# An antibody Fv against a TetR-family regulator

The target, a TetR-family transcriptional regulator from Streptosporangiaceae, or possibly one domain of it: MSQYYQVGEQVLWNPSNGVSALFLRSAQALAPEAGLPTGLGPMRSDECQIDLETFTAFVGALVDRYERTNHPILHALMEGFIATALVLVQRAGAELGRSAPGDGRRDVQVGGPSTGLPDGRSDGRSDGRWAELCARYARAMPR

The starting Fv: VH: QITLKESGPTLVKPTQTLTLTCTFSGFSLDRPLVRVSWIRQPPGKALEWLASINWLDQKTYNPSLKSRLTVTKDTSKNQVVLTMTNMDPVDTATYYCARSRLFYFGYWGQGTLVTVSS VL: DIQMTQSPSSLSTSVGDRVTITCRASQDTKIGRAWYQQKPGKAPKLLIYDTSKLQSGVASRFSGSGSGTDFTFTISSLQPEDVATYFCQQYKGGRYTFGQGTKLEIK

The predicted pose of the binder on its target:
């Protein structure tokens, strides 16, 4: 059994019921860390509508929270959700922007480079980690 | 403090290629959801979006100008470069680079006027 | 292709008056609706995003509303420093479209 995550009629992700339930509960648990509403609508008839602008702001706030700390357990608890959510945001941008990533003028960096350096620097660089995680996760996130 | 600044030639002859560089600080283009865009404004006229490049190196172009535009980034230098071929006097405009995290341009460079004339 | 029609193209009114500017898009994109203020010789400044949300540091006399293809920008009580050109924005398909602008002046 599976459920759908959508923006309008555009299906972004079709996880199993178990993965879907965990994702929704994780979003609610992380909402206080973002200080924003999630942008994920209620699951109705196996469909969840995403308010894209609200959801993108929510995910961005979680990234900011993640980047403001170097606490390894907080990072571990947040990272999987953030990477999954970033895949959804990027897919929604592609579907709403069918002329952008899917129009043949696309220079997508899949599997981003690993720098090998510890991420203890305060310059705010992500060292390509989010891009690499998104590429991996997208391969495991059916539509 | 997020800042952006455009640099490049201010006078270009017709048919030449314009190359503009946006140098920014206070953010990195490899941060999730970040996008840098080029927008121009002919004197006394509306804003016209030209091109964008995001943290995943995905690029989008204004369809009416797409054959003339190329946008690239160098994340290590905090730079985004716009190249526009076959310049014409109608391309005379102030060229801006701007940063968005969502779908909105919260941070703009000061702009650079590019004049295209013989 | 999103076409944006902004009205009026210019407006002259008095300090303290309510100002209303409207944008009509050829399609309802549902996202990317914003309003910018631009003073002569300056870059645009974001005032309103997500149709009705006020950008940080922007005066509360500015507001936005709308749904579907029409959205509206309002200054509740015009101040002298609000003399500027105002632009709407919409986003679809990786593309940004701006309205042609409304030049606001004081009588």
């Amino acid at each position: 059994m599976s459920q759908y995550y959508q923006v309008g009629e555009q299906v972004l992700w079709n996880p199993s019921n178990g993965v879907s339930a965990l994702f929704l509960r994780s979003a609610q648990a992380l909402a206080p860390e973002a200080g924003l509403p999630t942008g994920l609508g209620p699951m109705r008839s196996d469909e969840c509508q995403i308010d894209l602008e609200t959801f993108t702001a929510f995910v961005g706030a979680l990234v900011d929270r993640y980047e403001r700390t170097n606490h390894p357990i907080l990072h571990a608890l947040m990272e999987g959700f953030i990477a999954t959510a970033l895949v959804l945001v990027q897919r929604a941008g592609a579907e709403l922007g069918r002329s952008a990533p899917g129009d043949g003028r696309r220079d997508v960096q899949v599997g981003g480079p690993s720098t090998g350096l510890p991420d203890g620097r305060s310059d705010g660089r992500s060292d390509g980690r989010w891009a690499e995680l998104c590429a991996r996760y997208a391969r495991a996130m059916p539509r | 403090q997020i800042t952006l600044k455009e640099s490049g030639p201010t006078l270009v002859k017709p048919t030449q290629t314009l190359t503009l560089t946006c140098t920014f600080s206070g953010f990195s283009l490899d941060r999730p959801l970040v996008r840098v865009s080029w927008i121009r404004q002919p004197p006394g006229k509306a804003l016209e979006w030209l091109a964008s490049i995001n943290w995943l190196d995905q690029k989008t172009y204004n369809p009416s100008l797409k054959s003339r535009l190329t946008v690239t980034k160098d994340t290590s230098k905090n730079q985004v470069v716009l190249t526009m071929t076959n310049m014409d006097p109608v391309d005379t405009a102030t060229y801006y680079c701007a940063r968005s995290r969502l779908f909105y341009f919260g941070y703009w460079g000061q702009g650079t006027l590019v004049t295209v004339s013989s | 292709d999103i076409q944006m029609t902004q009205s009026p193209s210019s407006l002259s009114t008095s300090v303290g008056d309510r100002v209303t500017i409207t944008c009509r898009a050829s399609q309802d994109t549902k996202i990317g609706r914003a309003w910018y203020q631009q003073k002569p010789g300056k870059a645009p400044k974001l005032l309103i995003y997500d149709t009705s949300k006020l950008q940080s540091g922007v005066a509360s006399r500015f507001s936005g509303s709308g749904s579907g293809t029409d959205f509206t920008f309002t200054i509740s009580s015009l101040q002298p420093e609000d003399v500027a050109t105002y632009f709407c924005q919409q986003y679809k398909g990786g593309r940004y479209t701006f309205g042609q602008g409304t030049k606001l002046e004081i009588k």

Antibody residues are marked HC (heavy chain) or LC (light chain), and numbering runs sequentially along each chain. Nothing here is measured: the structures are computed, and each outcome comes from comparing modelled interfaces.

The site is largely helical. HC P32, L33 and W55 cover a patch that includes target V63, L86, V89 and W130. Target E53, D64 and E67 offer negative charges, and target Q90 offers a polar amide. Each variant is built on the baseline, our best design so far, and judged against it.

## The third loops

HC Y104 hydrogen-bonds to target E53 and rests against it, while LC G94 grazes target G97. What happens to binding if we go with HC Y104R/LC G94D?

Prediction: Very little; the baseline stays. The arginine finds no stable partner, the aspartate brushes target G93 and G97, and HC F103 reaches target T56. A flat result can hide opposing effects.

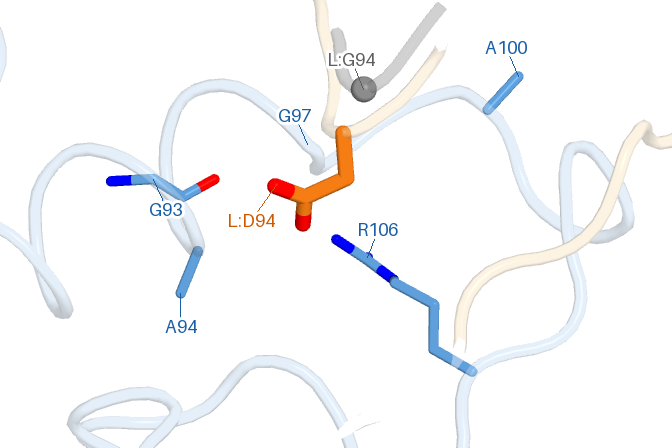
LC G94D near target G93, G97 and R106, with the old side chain gray, the new one orange and target residues blue. The close-ups each come from a single predicted structure, whose polar contacts are dashed; a bond that most other predictions lack is treated as absent in the text.

Is LC G94D alone, replacing that glycine beside target G97, harmful or helpful to the complex?

Prediction: Very harmful. The aspartate makes no lasting contact, and the shifted binder loses hydrogen bonds from HC D30 to target S126 and HC R101 to target G60. The loop may need glycine's flexibility, and HC Y104R apparently offset the cost in the pair.

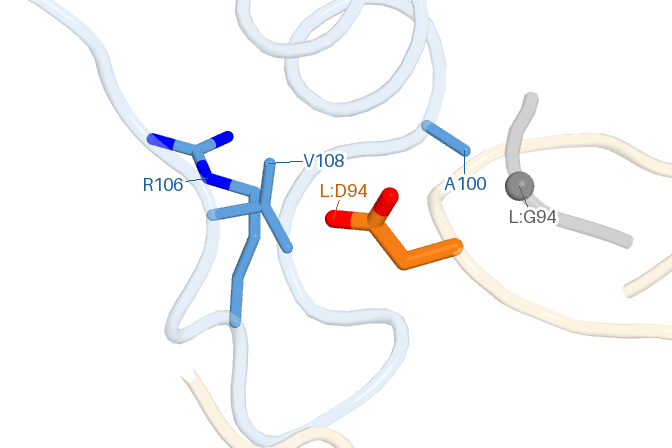
LC G94D with target A100, R106 and V108.

## The heavy-chain face

HC Y61 has no regular contact with the target. If the baseline acquires HC Y61Q, which way does binding move?

Prediction: Downward, most likely. Glutamine finds no partner either, yet HC D30 and R31 lose contacts with target S126 and R125, respectively. The tyrosine may support the binder's shape indirectly.

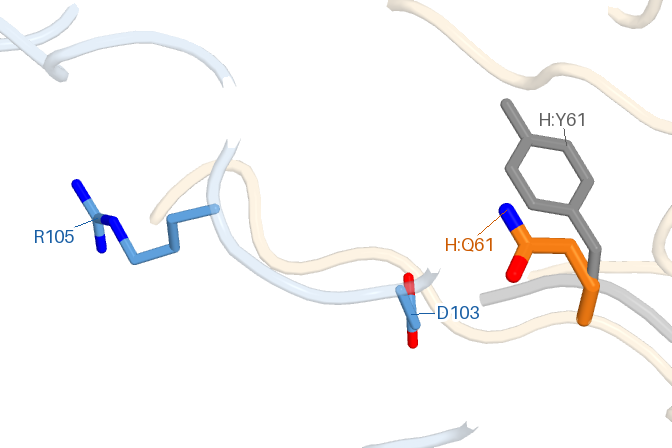
HC Y61Q with target D103 and R105.

HC R31 forms a salt bridge with target E67, lies against target R125 and hydrogen-bonds to the backbone of target G124. HC Q58 hydrogen-bonds to target Q90. Does the HC R31N/Q58Y variant hold on as well as before?

Prediction: No, far less well. No reliable pose emerges, and this pair alone cannot tell us which mutation is responsible.

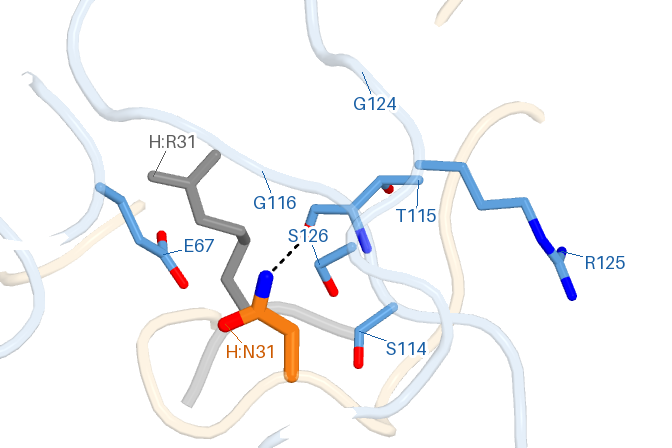
HC R31N from the double variant, with target E67, G124 and R125.

What happens if we go with only HC R31N, giving up the arginine that pairs with target E67?

Prediction: Binding gets much weaker, again without a trustworthy pose. This mutation is enough by itself, probably because short, neutral asparagine supplies neither arginine's reach nor its charge.

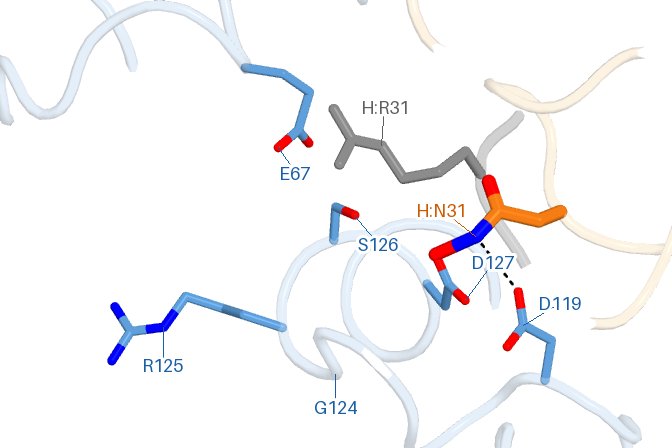
HC R31N alone, with target E67, R125 and S126.

HC L33 nestles among target T56, L86 and V89, and HC F103 leans on target L52 and E53. Is HC L33W/F103R harmful or helpful?

Prediction: Severely harmful, leaving the binder's placement uncertain. Tryptophan may crowd a leucine-sized space, and arginine may be a poor substitute for a nonpolar ring, but we cannot separate the two.

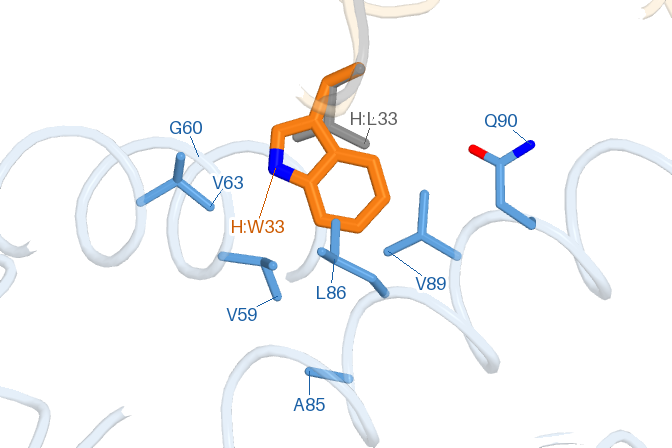
HC L33W laid onto the earlier design's pose, among target V59, V63, L86 and V89.

## The first light-chain loop

LC R33 only skims target E53. Suppose the baseline acquires LC R33K: where does binding go?

Prediction: Most likely down. Lysine keeps the charge but has no steady contact. HC Q58 settles against target Q90, while the HC D30 bond to target S126 and HC R31 packing on target R125 disappear. Charge alone seems insufficient here.

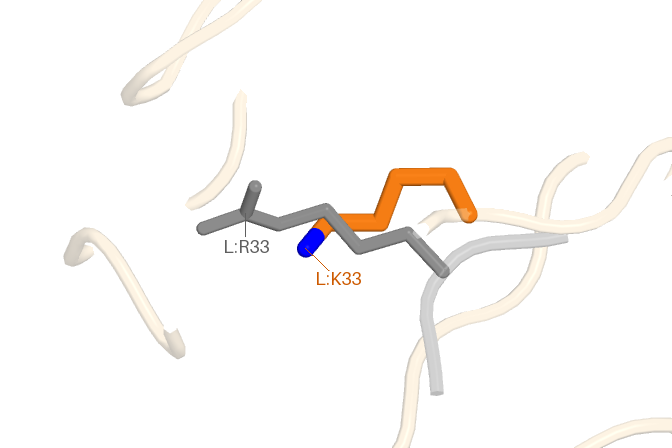
LC R33K, with no target residue close enough to draw.

## Around target Q90, A57 and S126

Return to HC Q58 and its hydrogen bond to target Q90. Does the HC Q58A variant still hold on as well?

Prediction: Yes, and even better, so this becomes the baseline. Alanine just brushes target Q90 and V110, and HC N54 now hydrogen-bonds to target Q90. The smaller side chain plausibly lets its neighbour take over. The HC D30 bond to target S126 goes here too, so its loss is a poor explanation for the earlier setbacks.

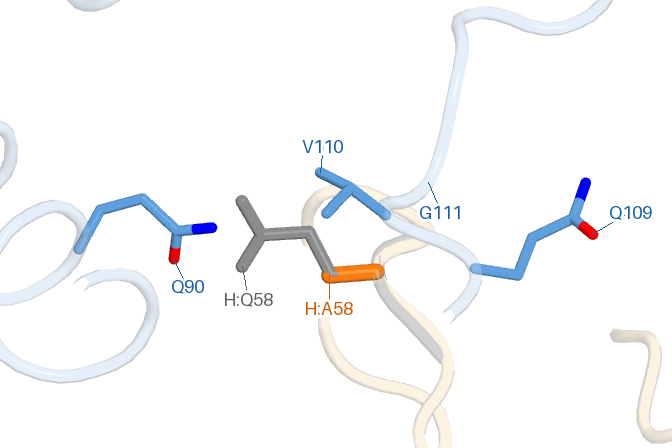
HC Q58A near target Q90 and V110, with the old binder laid onto the new pose.

HC L102 sits against target T56 and A57. What happens to binding with HC L102F?

Prediction: It gets weaker. Phenylalanine keeps both partners and adds target G60, so the contacts do not explain the drop. Perhaps the ring nudges the binder into a poorer fit.

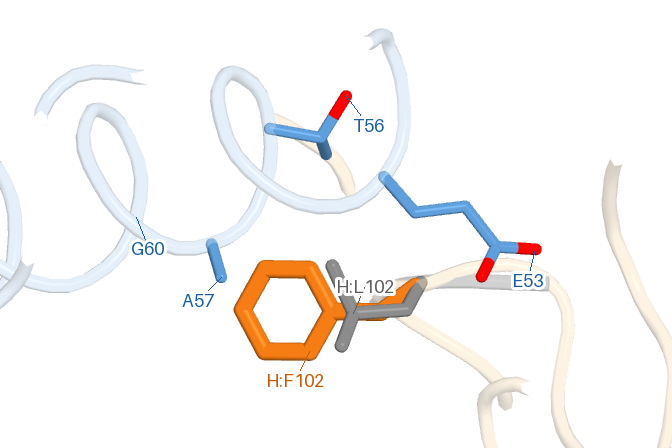
HC L102F with target T56, A57 and G60.

HC D30 now makes only glancing contact with target S126. Is HC D30G harmful or helpful?

Prediction: Neither; it is roughly neutral and is not carried forward. Glycine grazes target D127, to which HC S28 gains a hydrogen bond. The aspartate side chain appears dispensable.

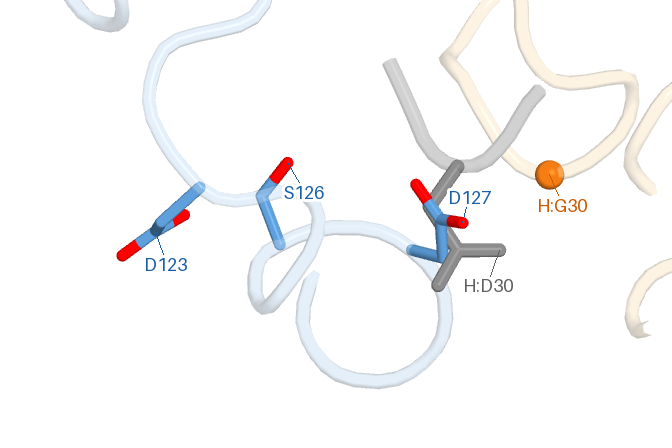
HC D30G with target D123, S126 and D127.

## Around target E53 and L96

HC Y104 still packs against and hydrogen-bonds to target E53, and LC Y91 lightly touches target L96. If the baseline acquires HC Y104H/LC Y91I, which way does binding move?

Prediction: Upward, most likely, and both mutations join the baseline. Neither new side chain keeps a target contact, and LC I31 leaves target E53 as the pose shifts. The benefit looks indirect, and this variant cannot assign it to either mutation.

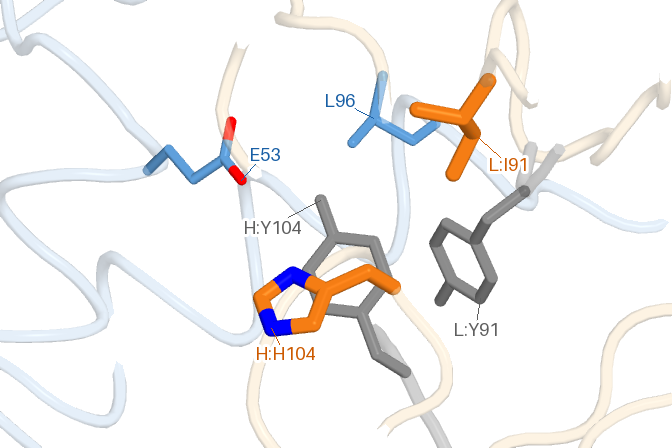
HC Y104H/LC Y91I with target E53 and L96.

HC A58 scarcely reaches target Q90, and LC I91 has no stable target partner. Does the HC A58K/LC I91Y variant hold on as well as the baseline?

Prediction: No, it holds less well. Neither replacement engages the target steadily. LC I31 returns to target E53, but HC W55 loses target C134, and HC L102 loses target T56 and A57. Looser heavy-chain packing may be the cost.

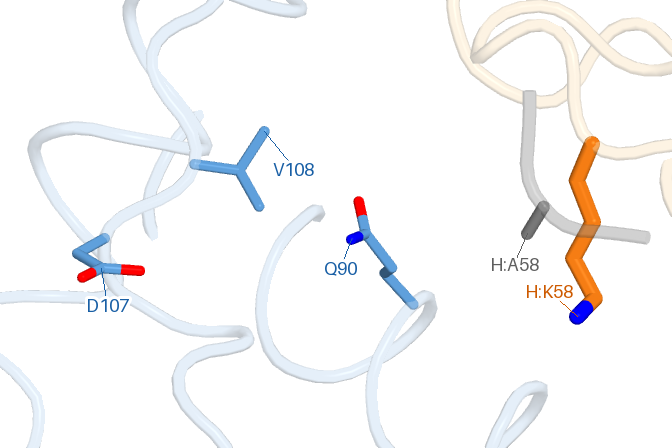
HC A58K with target Q90, D107 and V108.

What happens with LC I91Y alone, which turns that noncontacting isoleucine back into tyrosine?

Prediction: Binding weakens. Tyrosine grazes target G93 and LC I31 regains target E53, while HC L33, W55 and L102 lose target T56, C134 and A57, respectively. Isoleucine therefore contributes when HC H104 is present, perhaps by letting the heavy chain seat better.

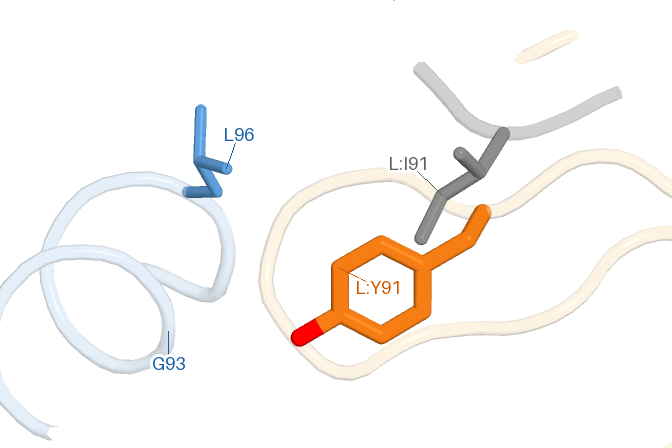
LC I91Y with target G93 and L96.

## The margins of the interface

HC D57 has no consistent target contact, and LC G93 brushes target L96 and G97. Is HC D57M/LC G93L harmful or helpful?

Prediction: Harmful. Methionine finds no partner, and leucine only skims target E95, L96 and G97. HC R31 gains a salt bridge to target D64 and LC I31 meets target E53, but HC W55 leaves target C134 and HC R101 loses its bond to target G60. Either mutation could drive the shift.

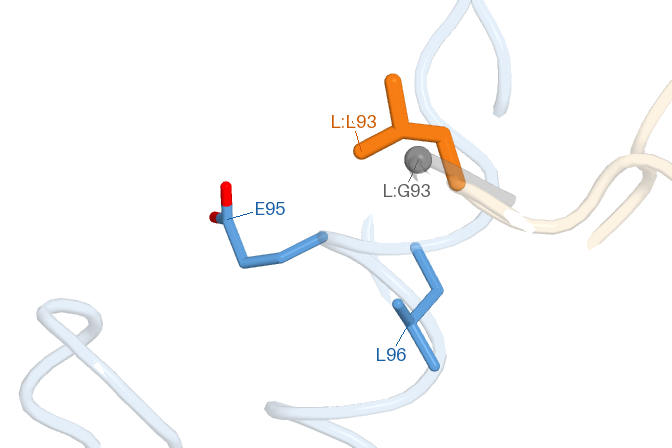
LC G93L with target E95 and L96.

HC R35 also lacks a steady target partner. If the baseline acquires HC R35G, where does binding go?

Prediction: Probably downward. Glycine makes no lasting contact either, and the pose moves, bringing LC I31 against target L52. The contacts offer no clear cause, though the arginine may brace the binder's own loops.

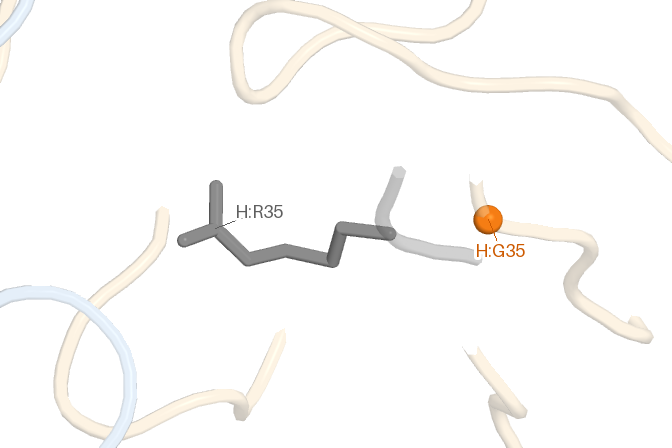
HC R35G, with no target residue near enough to show.

## The whole interface

The best design carries HC Q58A/HC Y104H/LC Y91I. It is predicted to bind better than the start, with moderate confidence in its modelled interface.

Its sequence: VH: QITLKESGPTLVKPTQTLTLTCTFSGFSLDRPLVRVSWIRQPPGKALEWLASINWLDAKTYNPSLKSRLTVTKDTSKNQVVLTMTNMDPVDTATYYCARSRLFHFGYWGQGTLVTVSS VL: DIQMTQSPSSLSTSVGDRVTITCRASQDTKIGRAWYQQKPGKAPKLLIYDTSKLQSGVASRFSGSGSGTDFTFTISSLQPEDVATYFCQQIKGGRYTFGQGTKLEIK

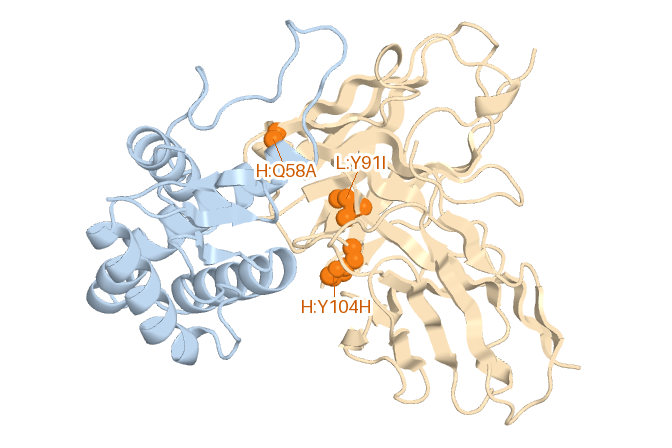
The final complex, with the target pale blue, the binder pale orange and the side chains changed by HC Q58A/HC Y104H/LC Y91I as orange spheres.

So what does this target want? The predictions favor a nonpolar heavy-chain core: HC P32, L33, W55 and L56 over target V63, L86, V89, W130 and A131, with HC L102 on target T56 and A57 and HC F103 on target L52 and L96. Beside it, they favor long, positive side chains facing the acids: HC R31 at target E67 and, judging from contacts alone, HC R101 at target D64.

They also favor a small residue at HC 58, with HC N54 bonding to target Q90, and isoleucine over tyrosine at LC 91. They argue against asparagine at HC 31, phenylalanine at HC 102, the HC L33W/F103R pair and LC G94D on its own. Even with little or no target contact, HC R35, HC Y61 and LC R33 are worth keeping, since the replacement tried at each weakens predicted binding.